The target is a HigB family toxin of a type II toxin-antitoxin system, from Truepera.

Target sequence: MNVVAPRTLRAFWEKHPHAETPLRDWLKLMQGSSFTNFSKLREVFPSADYVAAQELSIFNIGGNKYRLVTFIRYTSQTVFIKRVMTHAEYTRWNAQRRP

Starting antibody Fv, with the heavy and light chains each numbered sequentially: VH: QVQLQESGPGLVKPSETLSLTCTVSGGSVISAFSFPGWIRQPPGKGLEWIGSIYPNGVTFYNPSLKSRVTISVDTSKNQFSLKMNSMTAADTAVYYCARGDLYVSRSGSYSVQNIIGYWGQGTLVTVSS VL: QSALTQPPSVSGAPGQRVAISCTGSSADSEIDDDVHWYQQLPRTAPKLLIYGNSKRPSGVPDRFSGSQSGTSASLVITGLQPEDEADYFCQSSKGSFFNIVFGTGTKVTVL

Modelled complex:
């Protein structure tokens, strides 16, 4: 699958050095894969979550230390990185999205 | 300098299809960091985003318009286009082509956003018999 | 068609300060992404004025400033000049991953 804006990953691990290896591993696996839908994606990423209202796919990175928020268009085999966060940042961000 | 110029008919009959082209000079029409799009403004009113095209032909459209809008890119001509079906008088507006640019926010968590750094001059499209 | 509310108009004399609010709906109690601002001079295309809540592109005077707090963003013009008479629009991606949402627009009048 084609990952757009991979610089977002680098900008994050420059501030969070322990995120580099798990994010590089995620990126390599995504670039080498051709998932047809979210169910197929979950076979490789069993902890991935789908937020249907905004069509977001959320990955646990580095043993739940980090959250990677993406949008995936399967018909175009394209992955957009929306946000990269620590677990604490994700909890706060997710609470802000709900009134 | 990156410049955008709209071209196409200024008059469209009701129920017909609007077809506009934007020619980009001084830069690439699309890249991993640049996102062509269309915005319209009815006379005396606000801006309405129509849609944008992203790498690998991935399009995002305003939900209120998406059933009748198609945006495409021709990289060989450094152009992108808008087609809008079933035009009505309510679609009379100035149509802007625009190039969005990737912005990485650092004001909290890292996030990727689309900022519209380049606008065409606009072209008035009137829907009339 | 817009989820961002702005006052329809504000006015001030030359040299004065004006402020323009950009507010999300009650269904969006927080602004999801940064707020960006565009200036549209009469009979011209909009241009980027402020991005990332508070950053100015090259060539934009420092009398233009922006901020964001909670559900609201603000554009402030100090030292108001006659050439600042224009329409001003905020922009964000509220409730949407890549969708663009504009504010309702504010006409600034210089008295």
């Amino acid at each position: 699958m084609n990952v757009v804006a991979p610089r977002t990953l680098r900008a994050f691990w420059e501030k969070h050095p322990h995120a580099e290896t798990p994010l590089r591993d995620w990126l390599k696996l995504m670039q080498g894969s051709s998932f047809t839908n979210f169910s197929k994606l979950r076979e490789v990423f069993p902890s991935a979550d789908y937020v249907a209202a905004q069509e977001l796919s959320i990955f646990n990175i580095g043993g739940n230390k980090y959250r990677l928020v993406t949008f995936i268009r399967y018909t175009s085999q394209t992955v957009f990185i929306k946000r990269v966060m620590t677990h604490a940042e994700y909890t706060r961000w997710n609470a802000q999205r709900r009134p | 300098q990156v410049q955008l110029q709209e071209s196409g008919p200024g008059l469209v009959k009701p129920s017909e299809t609007l077809s506009l082209t934007c020619t980009v000079s001084g830069g690439s029409v699309i890249s991993a960091f640049s996102f062509p799009g269309w915005i319209r403004q009815p006379p005396g009113k606000g801006l309405e985003w129509i849609g944008s095209i992203y790498p690998n032909g991935v399009t995002f459209y305003n939900p209120s318009l998406k059933s009748r809008v198609t945006i495409s890119v021709d990289t060989s001509k450094n152009q992108f286009s808008l087609k809008m079906n079933s035009m009505t008088a309510a679609d009379t507006a100035v149509y802007y082509c625009a190039r969005g640019d990737l912005y990485v926010s650092r004001s909290g968590s890292y996030s990727v956003q689309n900022i519209i750094g380049y606008w065409g001059q606009g072209t008035l499209v009137t829907v009339s018999s | 068609q817009s989820a961002l509310t702005q006052p329809p108009s504000v006015s001030g004399a030359p040299g004065q300060r004006v402020a323009i609010s950009c507010t999300g709906s009650s269904a969006d109690s927080e602004i999801d992404d940064d707020v960006h601002w565009y200036q549209q001079l009469p009979r011209t295309a909009p241009k980027l004025l402020i991005y990332g809540n508070s950053k100015r592109p090259s060539g934009v005077p420092d009398r233009f400033s922006g901020s964001q707090s909670g559900t609201s963003a603000s554009l402030v013009i100090t030292g108001l000049q006659p050439e600042d008479e224009a329409d001003y629009f905020c922009q964000s991606s509220k409730g949407s991953f890549f969708n663009i949402v504009f504010g309702t627009g504010t006409k600034v009048t210089v008295l």

All structures and binding outcomes here come from computer prediction, and none has been measured in an experiment.

## Design 1

Q: Heavy P55 lies at the edge of target V4 and T78, and heavy S111 rests against target R83. What does heavy P55K + heavy S111G do to the starting baseline?

A: The pair is computed to be strongly unfavorable. The model cannot place the antibody reliably, so contacts offer no explanation. Losing proline and gaining glycine could both loosen the binding loops.

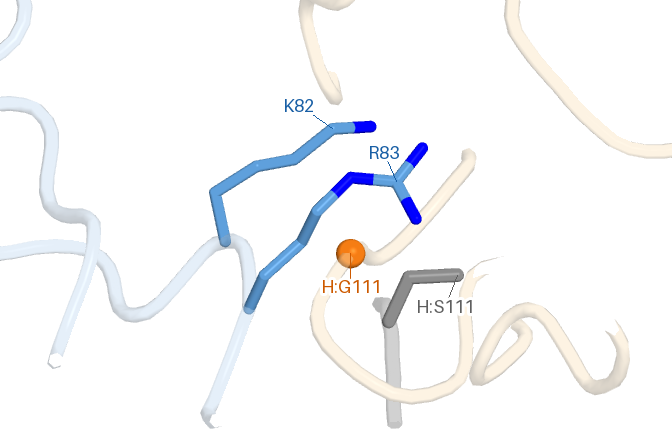
Heavy S111G, overlaid on the earlier pose near target K82 and R83, with the old side chain gray, the new one orange and target residues blue. In every panel, a dashed line is a polar contact in that particular model; the discussion ignores those that don't recur across predictions.

## Design 2

Q: Heavy N56 hydrogen-bonds to target T78, and heavy S111 meets target R83. How does heavy N56S + heavy S111W fare?

A: It is computed to be very unfavorable, with no dependable binding arrangement. Serine may be too short to reach T78, or tryptophan too bulky beside R83.

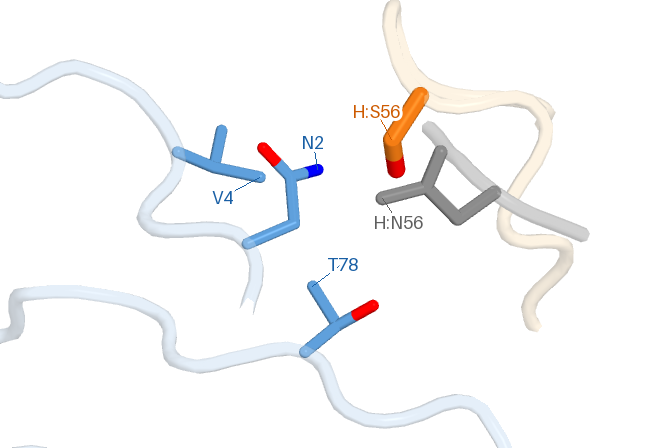
Heavy N56S with target N2, V4 and T78.

## Design 3

Q: Heavy F33, in CDR-H1, leans on target R7. What follows from heavy F33D?

A: This edit is computed to be favorable and becomes the baseline. Aspartate keeps the contact and adds a salt bridge to R7, while heavy V112 gains packing against target K82. An opposite charge probably suits this arginine better than an aromatic ring does.

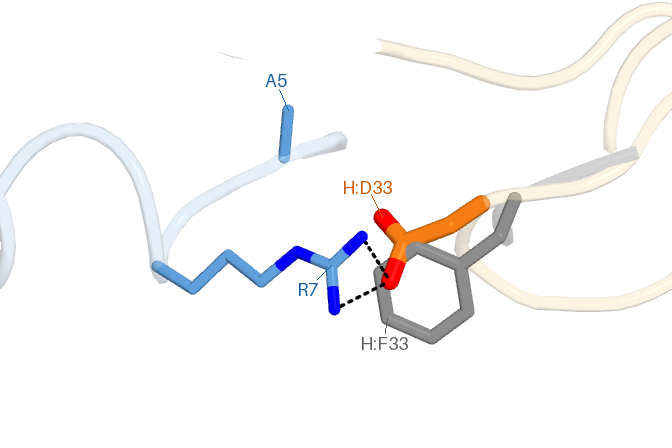
Heavy F33D with target A5 and R7.

## Design 4

Q: Heavy V104 touches target T8, while light E30 has no lasting target contact. What about heavy V104I + light E30I?

A: The result is computed to be favorable, and both edits join the baseline. Heavy I104 spans target R7 and T8, whereas light I30 finds no steady partner. Heavy P55, heavy V112 and light D32 gain packing against target V4, I81 and R97 respectively, though heavy D33 and F60 lose some. Isoleucine's extra carbon may improve the fit on the target helix, but neither edit is tested alone.

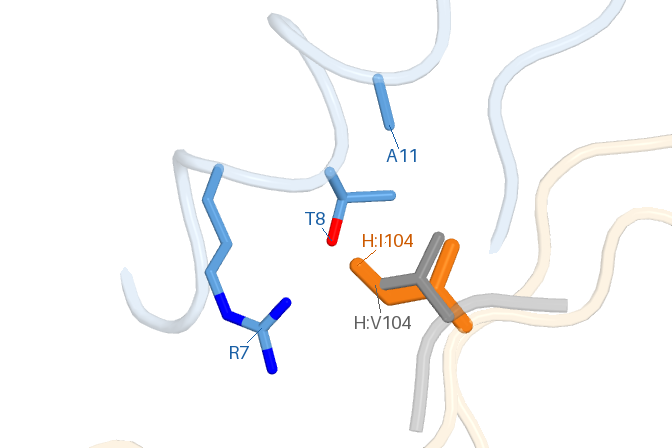
Heavy V104I with target R7, T8 and A11.

## Design 5

Q: Heavy A32 grazes target V4, and light D33 forms salt bridges with target K82 and R83. What is the effect of heavy A32I + light D33W?

A: The effect is computed to be strongly unfavorable, and the complex has no trustworthy model. Removing the acid from a positive patch is a plausible cause, although the larger heavy I32 could also contribute.

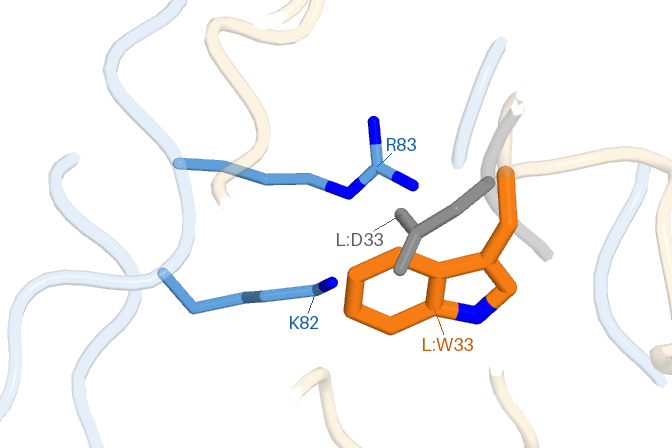
Light D33W, overlaid on the earlier pose, with target K82 and R83.

## Design 6

Q: Heavy G108 just reaches target E89, and light D33 pairs with target K82 and R83. How does heavy G108R + light D33Y compare?

A: By a wide margin, it is computed to be unfavorable. The antibody shifts: light Y33 lies against target G62 and G63, hydrogen-bonding to the latter's backbone, and heavy R108 brushes target N64. Heavy S109 and Y110 lose their hydrogen bonds to target R83 and V84. As in design 5, the missing acid may have been an anchor.

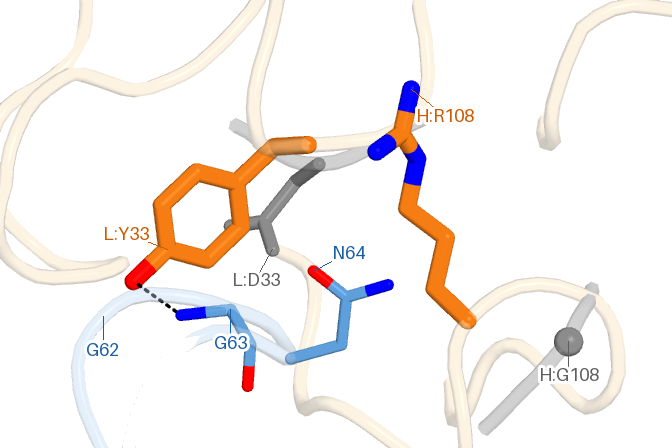
Light D33Y + heavy G108R with target G62, G63 and N64, the old binder overlaid on the new pose.

## Design 7

Q: Heavy Y54 contacts target F80. Heavy Y110 covers target A11, F12 and K15 and shares a backbone hydrogen bond with target V84. What comes of heavy Y54F + heavy Y110N?

A: These edits are computed to be unfavorable. Heavy F54 still meets F80, but heavy N110 keeps only F12. Asparagine is probably too small to cover the helix, though the hydroxyl lost from heavy 54 may matter too.

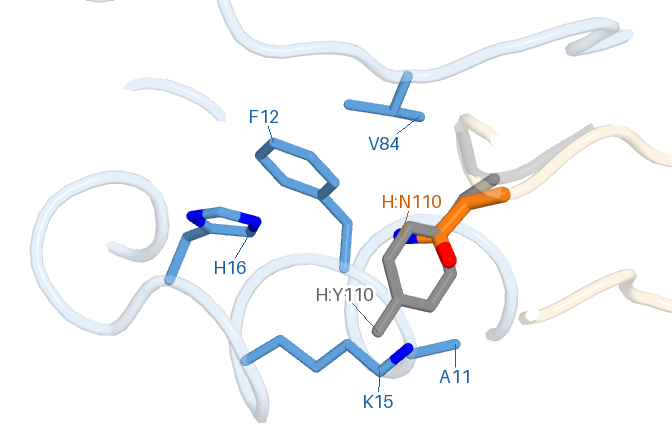
Heavy Y110N with target A11, F12, K15 and V84.

## Design 8

Q: Heavy L102 sits against target A5 and R7, and heavy G108 skims target E89. Where does heavy L102F + heavy G108E land?

A: It is computed to be about neutral, so the baseline stays. Heavy F102 moves onto target V4 and makes a backbone hydrogen bond with R7, and heavy E108 forms a salt bridge with target R92. CDR-H2 gains contacts, while heavy V112 leaves target I81. The gains and losses may cancel.

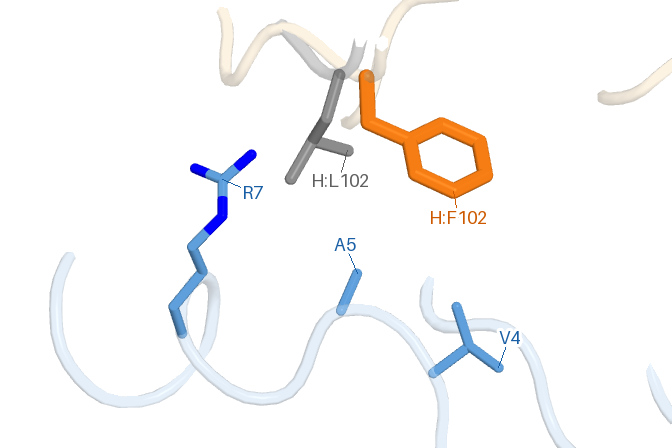
Heavy L102F with target V4, A5 and R7.

## Design 9

Q: Heavy F60 lies against target F71, and light F97 against target F80 and K82. What happens with heavy F60K + light F97A?

A: The combination is computed to be unfavorable. Heavy K60 retains F71 and gains a salt bridge to target E55, but light A97 only skims target Q54 and L56. The new ion pair probably cannot repay the loss of two rings from this aromatic patch.

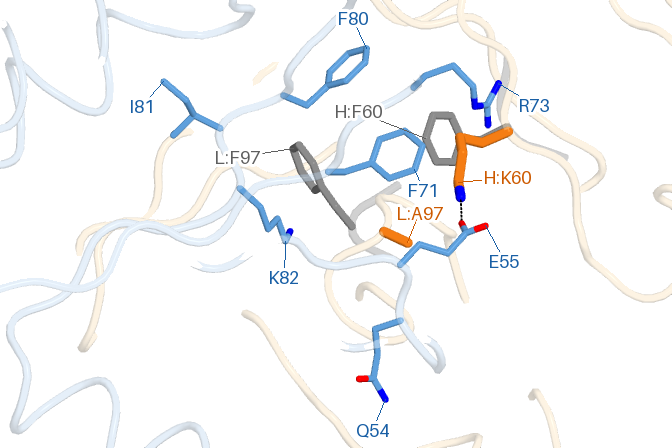
Light F97A + heavy F60K with target Q54, E55, F71, F80 and K82.

## Design 10

Q: Heavy V112 touches target T8 and I81 and hydrogen-bonds through its backbone to target K82. Light D32 hydrogen-bonds to target R83 and W93 and touches target R97. How does heavy V112N + light D32L turn out?

A: Together they are computed to be favorable, giving a new baseline. Heavy N112 keeps the backbone pairing with K82 and adds hydrogen bonds to T8 and the I81 backbone. Light L32 gives up W93, keeps its backbone bond to R83 and lies along target Q96 and R97. The amide may satisfy polar groups that valine cannot, though leucine's packing could share the credit.

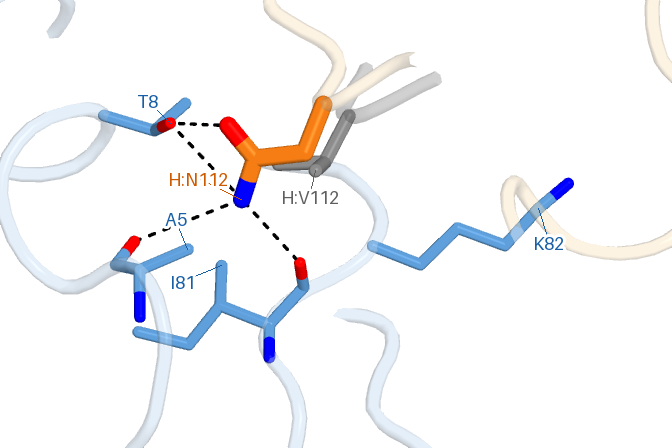
Heavy V112N with target T8, I81 and K82.

## Design 11

Q: Heavy F60 now contacts target F71 and F80, and heavy S111 adjoins target R83. What does heavy F60Y + heavy S111F bring?

A: A strongly unfavorable result is computed, and the antibody's placement is uncertain. With design 2, this suggests little room for a ring at heavy 111, although the hydroxyl added at heavy 60 is not cleared.

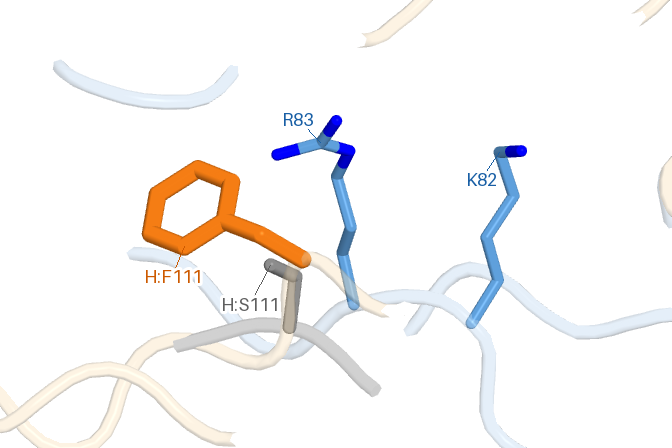
Heavy S111F with target K82 and R83.

## Design 12

Q: Neither light G95 nor light S96, in CDR-L3, holds a steady target contact. What is the outcome of light G95D + light S96D?

A: The pair is computed to be favorable and is carried into the baseline. Both aspartates only graze target K82, and light D95 also nears target R97. Light L32 loses its bond to target R83, while heavy V58 and light F97 lose packing against target T78 and F80 respectively. Contacts do not explain the gain; longer-range attraction to this basic surface might.

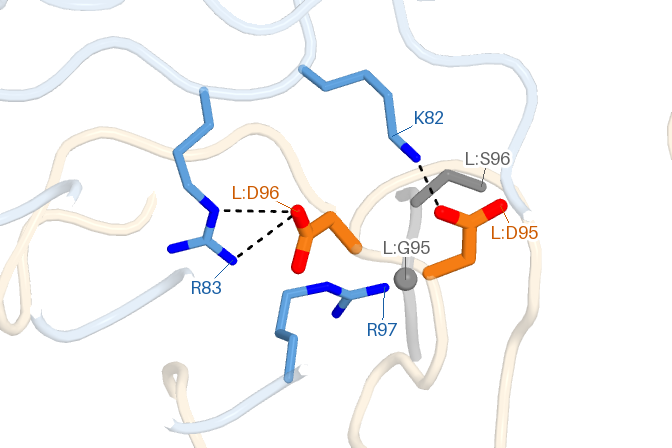
Light G95D + light S96D with target K82, R83 and R97.

## Design 13

Q: Heavy V58 rests on target R73 and F80, and light D95 is just within reach of target K82 and R97. How does heavy V58I + light D95Y do?

A: It is computed to be unfavorable. Heavy I58 extends its contacts to target S76 and T78, and light Y95 turns to target Q54. The lost negative charge may outweigh the broader packing, or isoleucine may crowd the site.

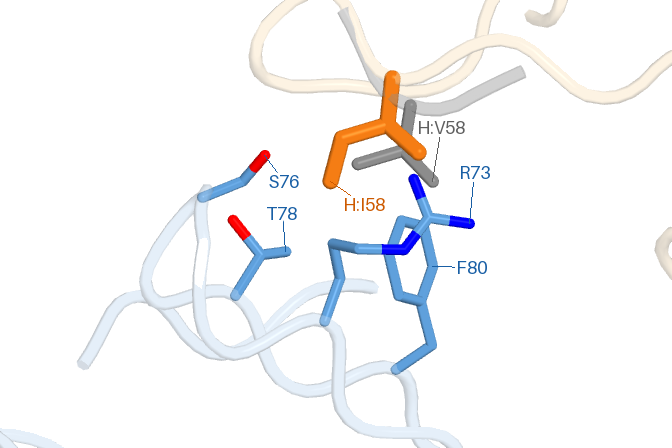
Heavy V58I with target R73, S76, T78 and F80.

## Design 14

Q: Heavy V58 meets target R73 and F80, and heavy S111 meets target R83. What results from heavy V58H + heavy S111Y?

A: The design is computed to be very unfavorable. Heavy H58 keeps both partners and adds a hydrogen bond to R73, and heavy Y111 still touches R83, so these contacts do not explain the drop. Strain from a ring at heavy 111 would fit designs 2 and 11.

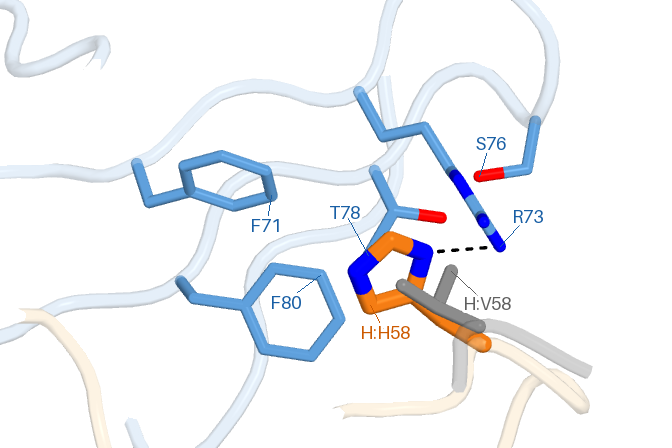
Heavy V58H with target F71, R73, S76, T78 and F80.

## Design 15

Q: Heavy T59 brushes target R73, and light F97 now only fringes target F80 and I81. What about heavy T59K + light F97E?

A: This pairing is computed to be unfavorable. Heavy K59 stays marginal to R73, light E97 settles against target Q54, and heavy L102 loses target A5. As in design 9, the ring at light 97 may support the interface; lysine near arginine could also be repelled.

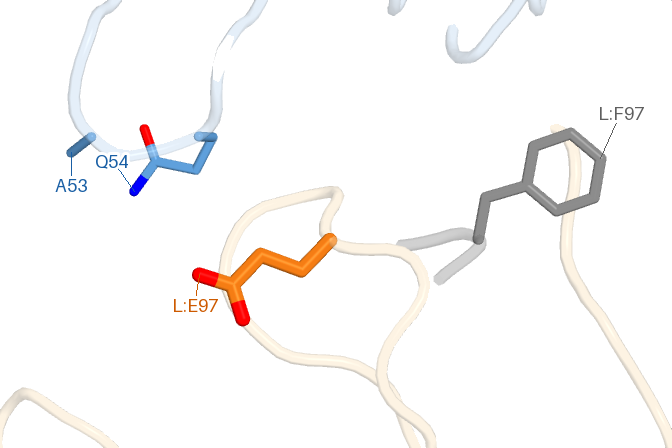
Light F97E with target A53 and Q54, the old binder overlaid on the new pose.

## Design 16

Q: Heavy Y54 lies on target F80, and heavy L102 on target A5 and R7. What does heavy Y54P + heavy L102V change?

A: The change is computed to be strongly unfavorable. Heavy P54 still reaches F80, but heavy V102 hardly meets R7, and heavy P55 loses target V4. Proline may distort CDR-H2, and valine may be too short where leucine and phenylalanine both reach.

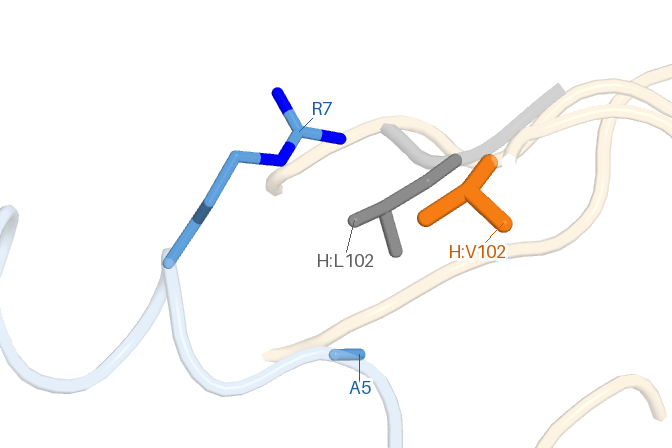
Heavy L102V with target A5 and R7.

## Design 17

Q: Heavy D33 forms a salt bridge with target R7. Heavy S109 hydrogen-bonds to target R83 and touches target M85 and E89. How does heavy D33S + heavy S109T fare?

A: The computed outcome is very unfavorable. Heavy S33 makes only glancing contact with R7, and heavy T109 keeps R83 and M85 but loses E89. Given design 3, the lost salt bridge is the likelier cause.

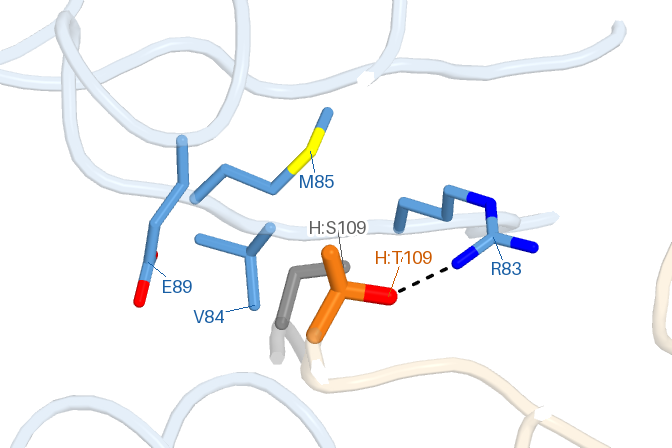
Heavy S109T with target R83, V84, M85 and E89.

## Design 18

Q: Heavy Y54 contacts target F80, while heavy Y110 spans target A11, F12 and K15 and pairs with the target V84 backbone. What follows from heavy Y54R + heavy Y110F?

A: It is computed to be strongly unfavorable, with no reliable model of the complex. Arginine may be poorly suited to the nonpolar F80 surface, though the hydroxyl lost from heavy 110 could also count.

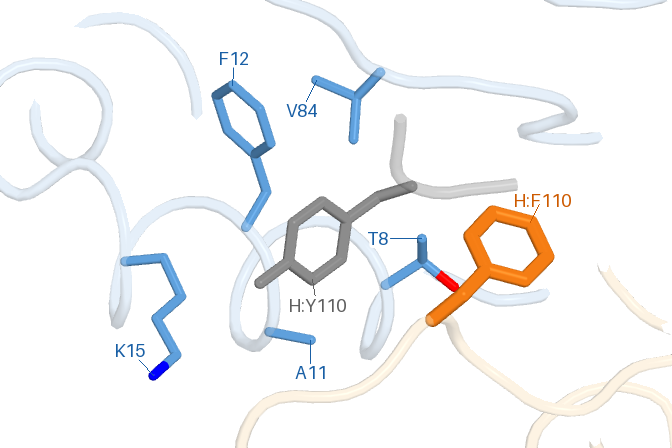
Heavy Y110F, overlaid on the earlier pose, with target T8, A11, F12, K15 and V84.

## What this target wants

The overall best is design 12, which carries heavy F33D + V104I + V112N and light E30I + D32L + G95D + S96D. It is computed to be far more favorable than the start, and its interface is modelled with confidence.

Final sequence: VH: QVQLQESGPGLVKPSETLSLTCTVSGGSVISADSFPGWIRQPPGKGLEWIGSIYPNGVTFYNPSLKSRVTISVDTSKNQFSLKMNSMTAADTAVYYCARGDLYISRSGSYSNQNIIGYWGQGTLVTVSS VL: QSALTQPPSVSGAPGQRVAISCTGSSADSIILDDVHWYQQLPRTAPKLLIYGNSKRPSGVPDRFSGSQSGTSASLVITGLQPEDEADYFCQSSKDDFFNIVFGTGTKVTVL

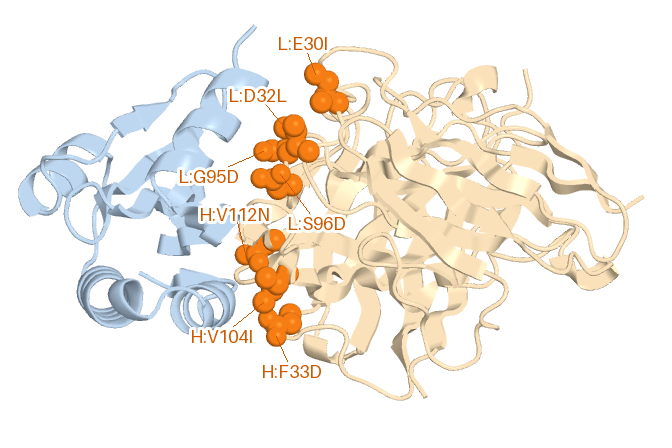
The whole final complex, with the target pale blue, the binder pale orange and side chains that differ from the start as orange spheres.

The predictions favor acids facing the target's basic residues: heavy D33 at target R7, light D33 at target R83, and light D95 and D96 loosely near target K82. Only heavy F33D is tested alone, so the other preferences are inferred from paired edits.

In CDR-H3, they favor sizeable nonpolar side chains at heavy 102 and 104 against target A5, R7 and T8, and tyrosine at heavy 110 across target A11, F12 and K15. Small serines at heavy 109 and 111 suit target R83, and asparagine at heavy 112 links target T8 to the strand at I81 and K82. Light L32 adds contact with target Q96.

Around target F71 and F80, they favor keeping heavy Y54, V58 and F60 and light F97 and F98, flanked by heavy P55 on target V4 and heavy N56 bonded to target T78.

The predictions argue against removing the acid at position 33 of either chain, placing a ring or glycine at heavy 111, shortening heavy 102, or replacing the interface aromatics. Extra contacts alone do not ensure better predicted binding.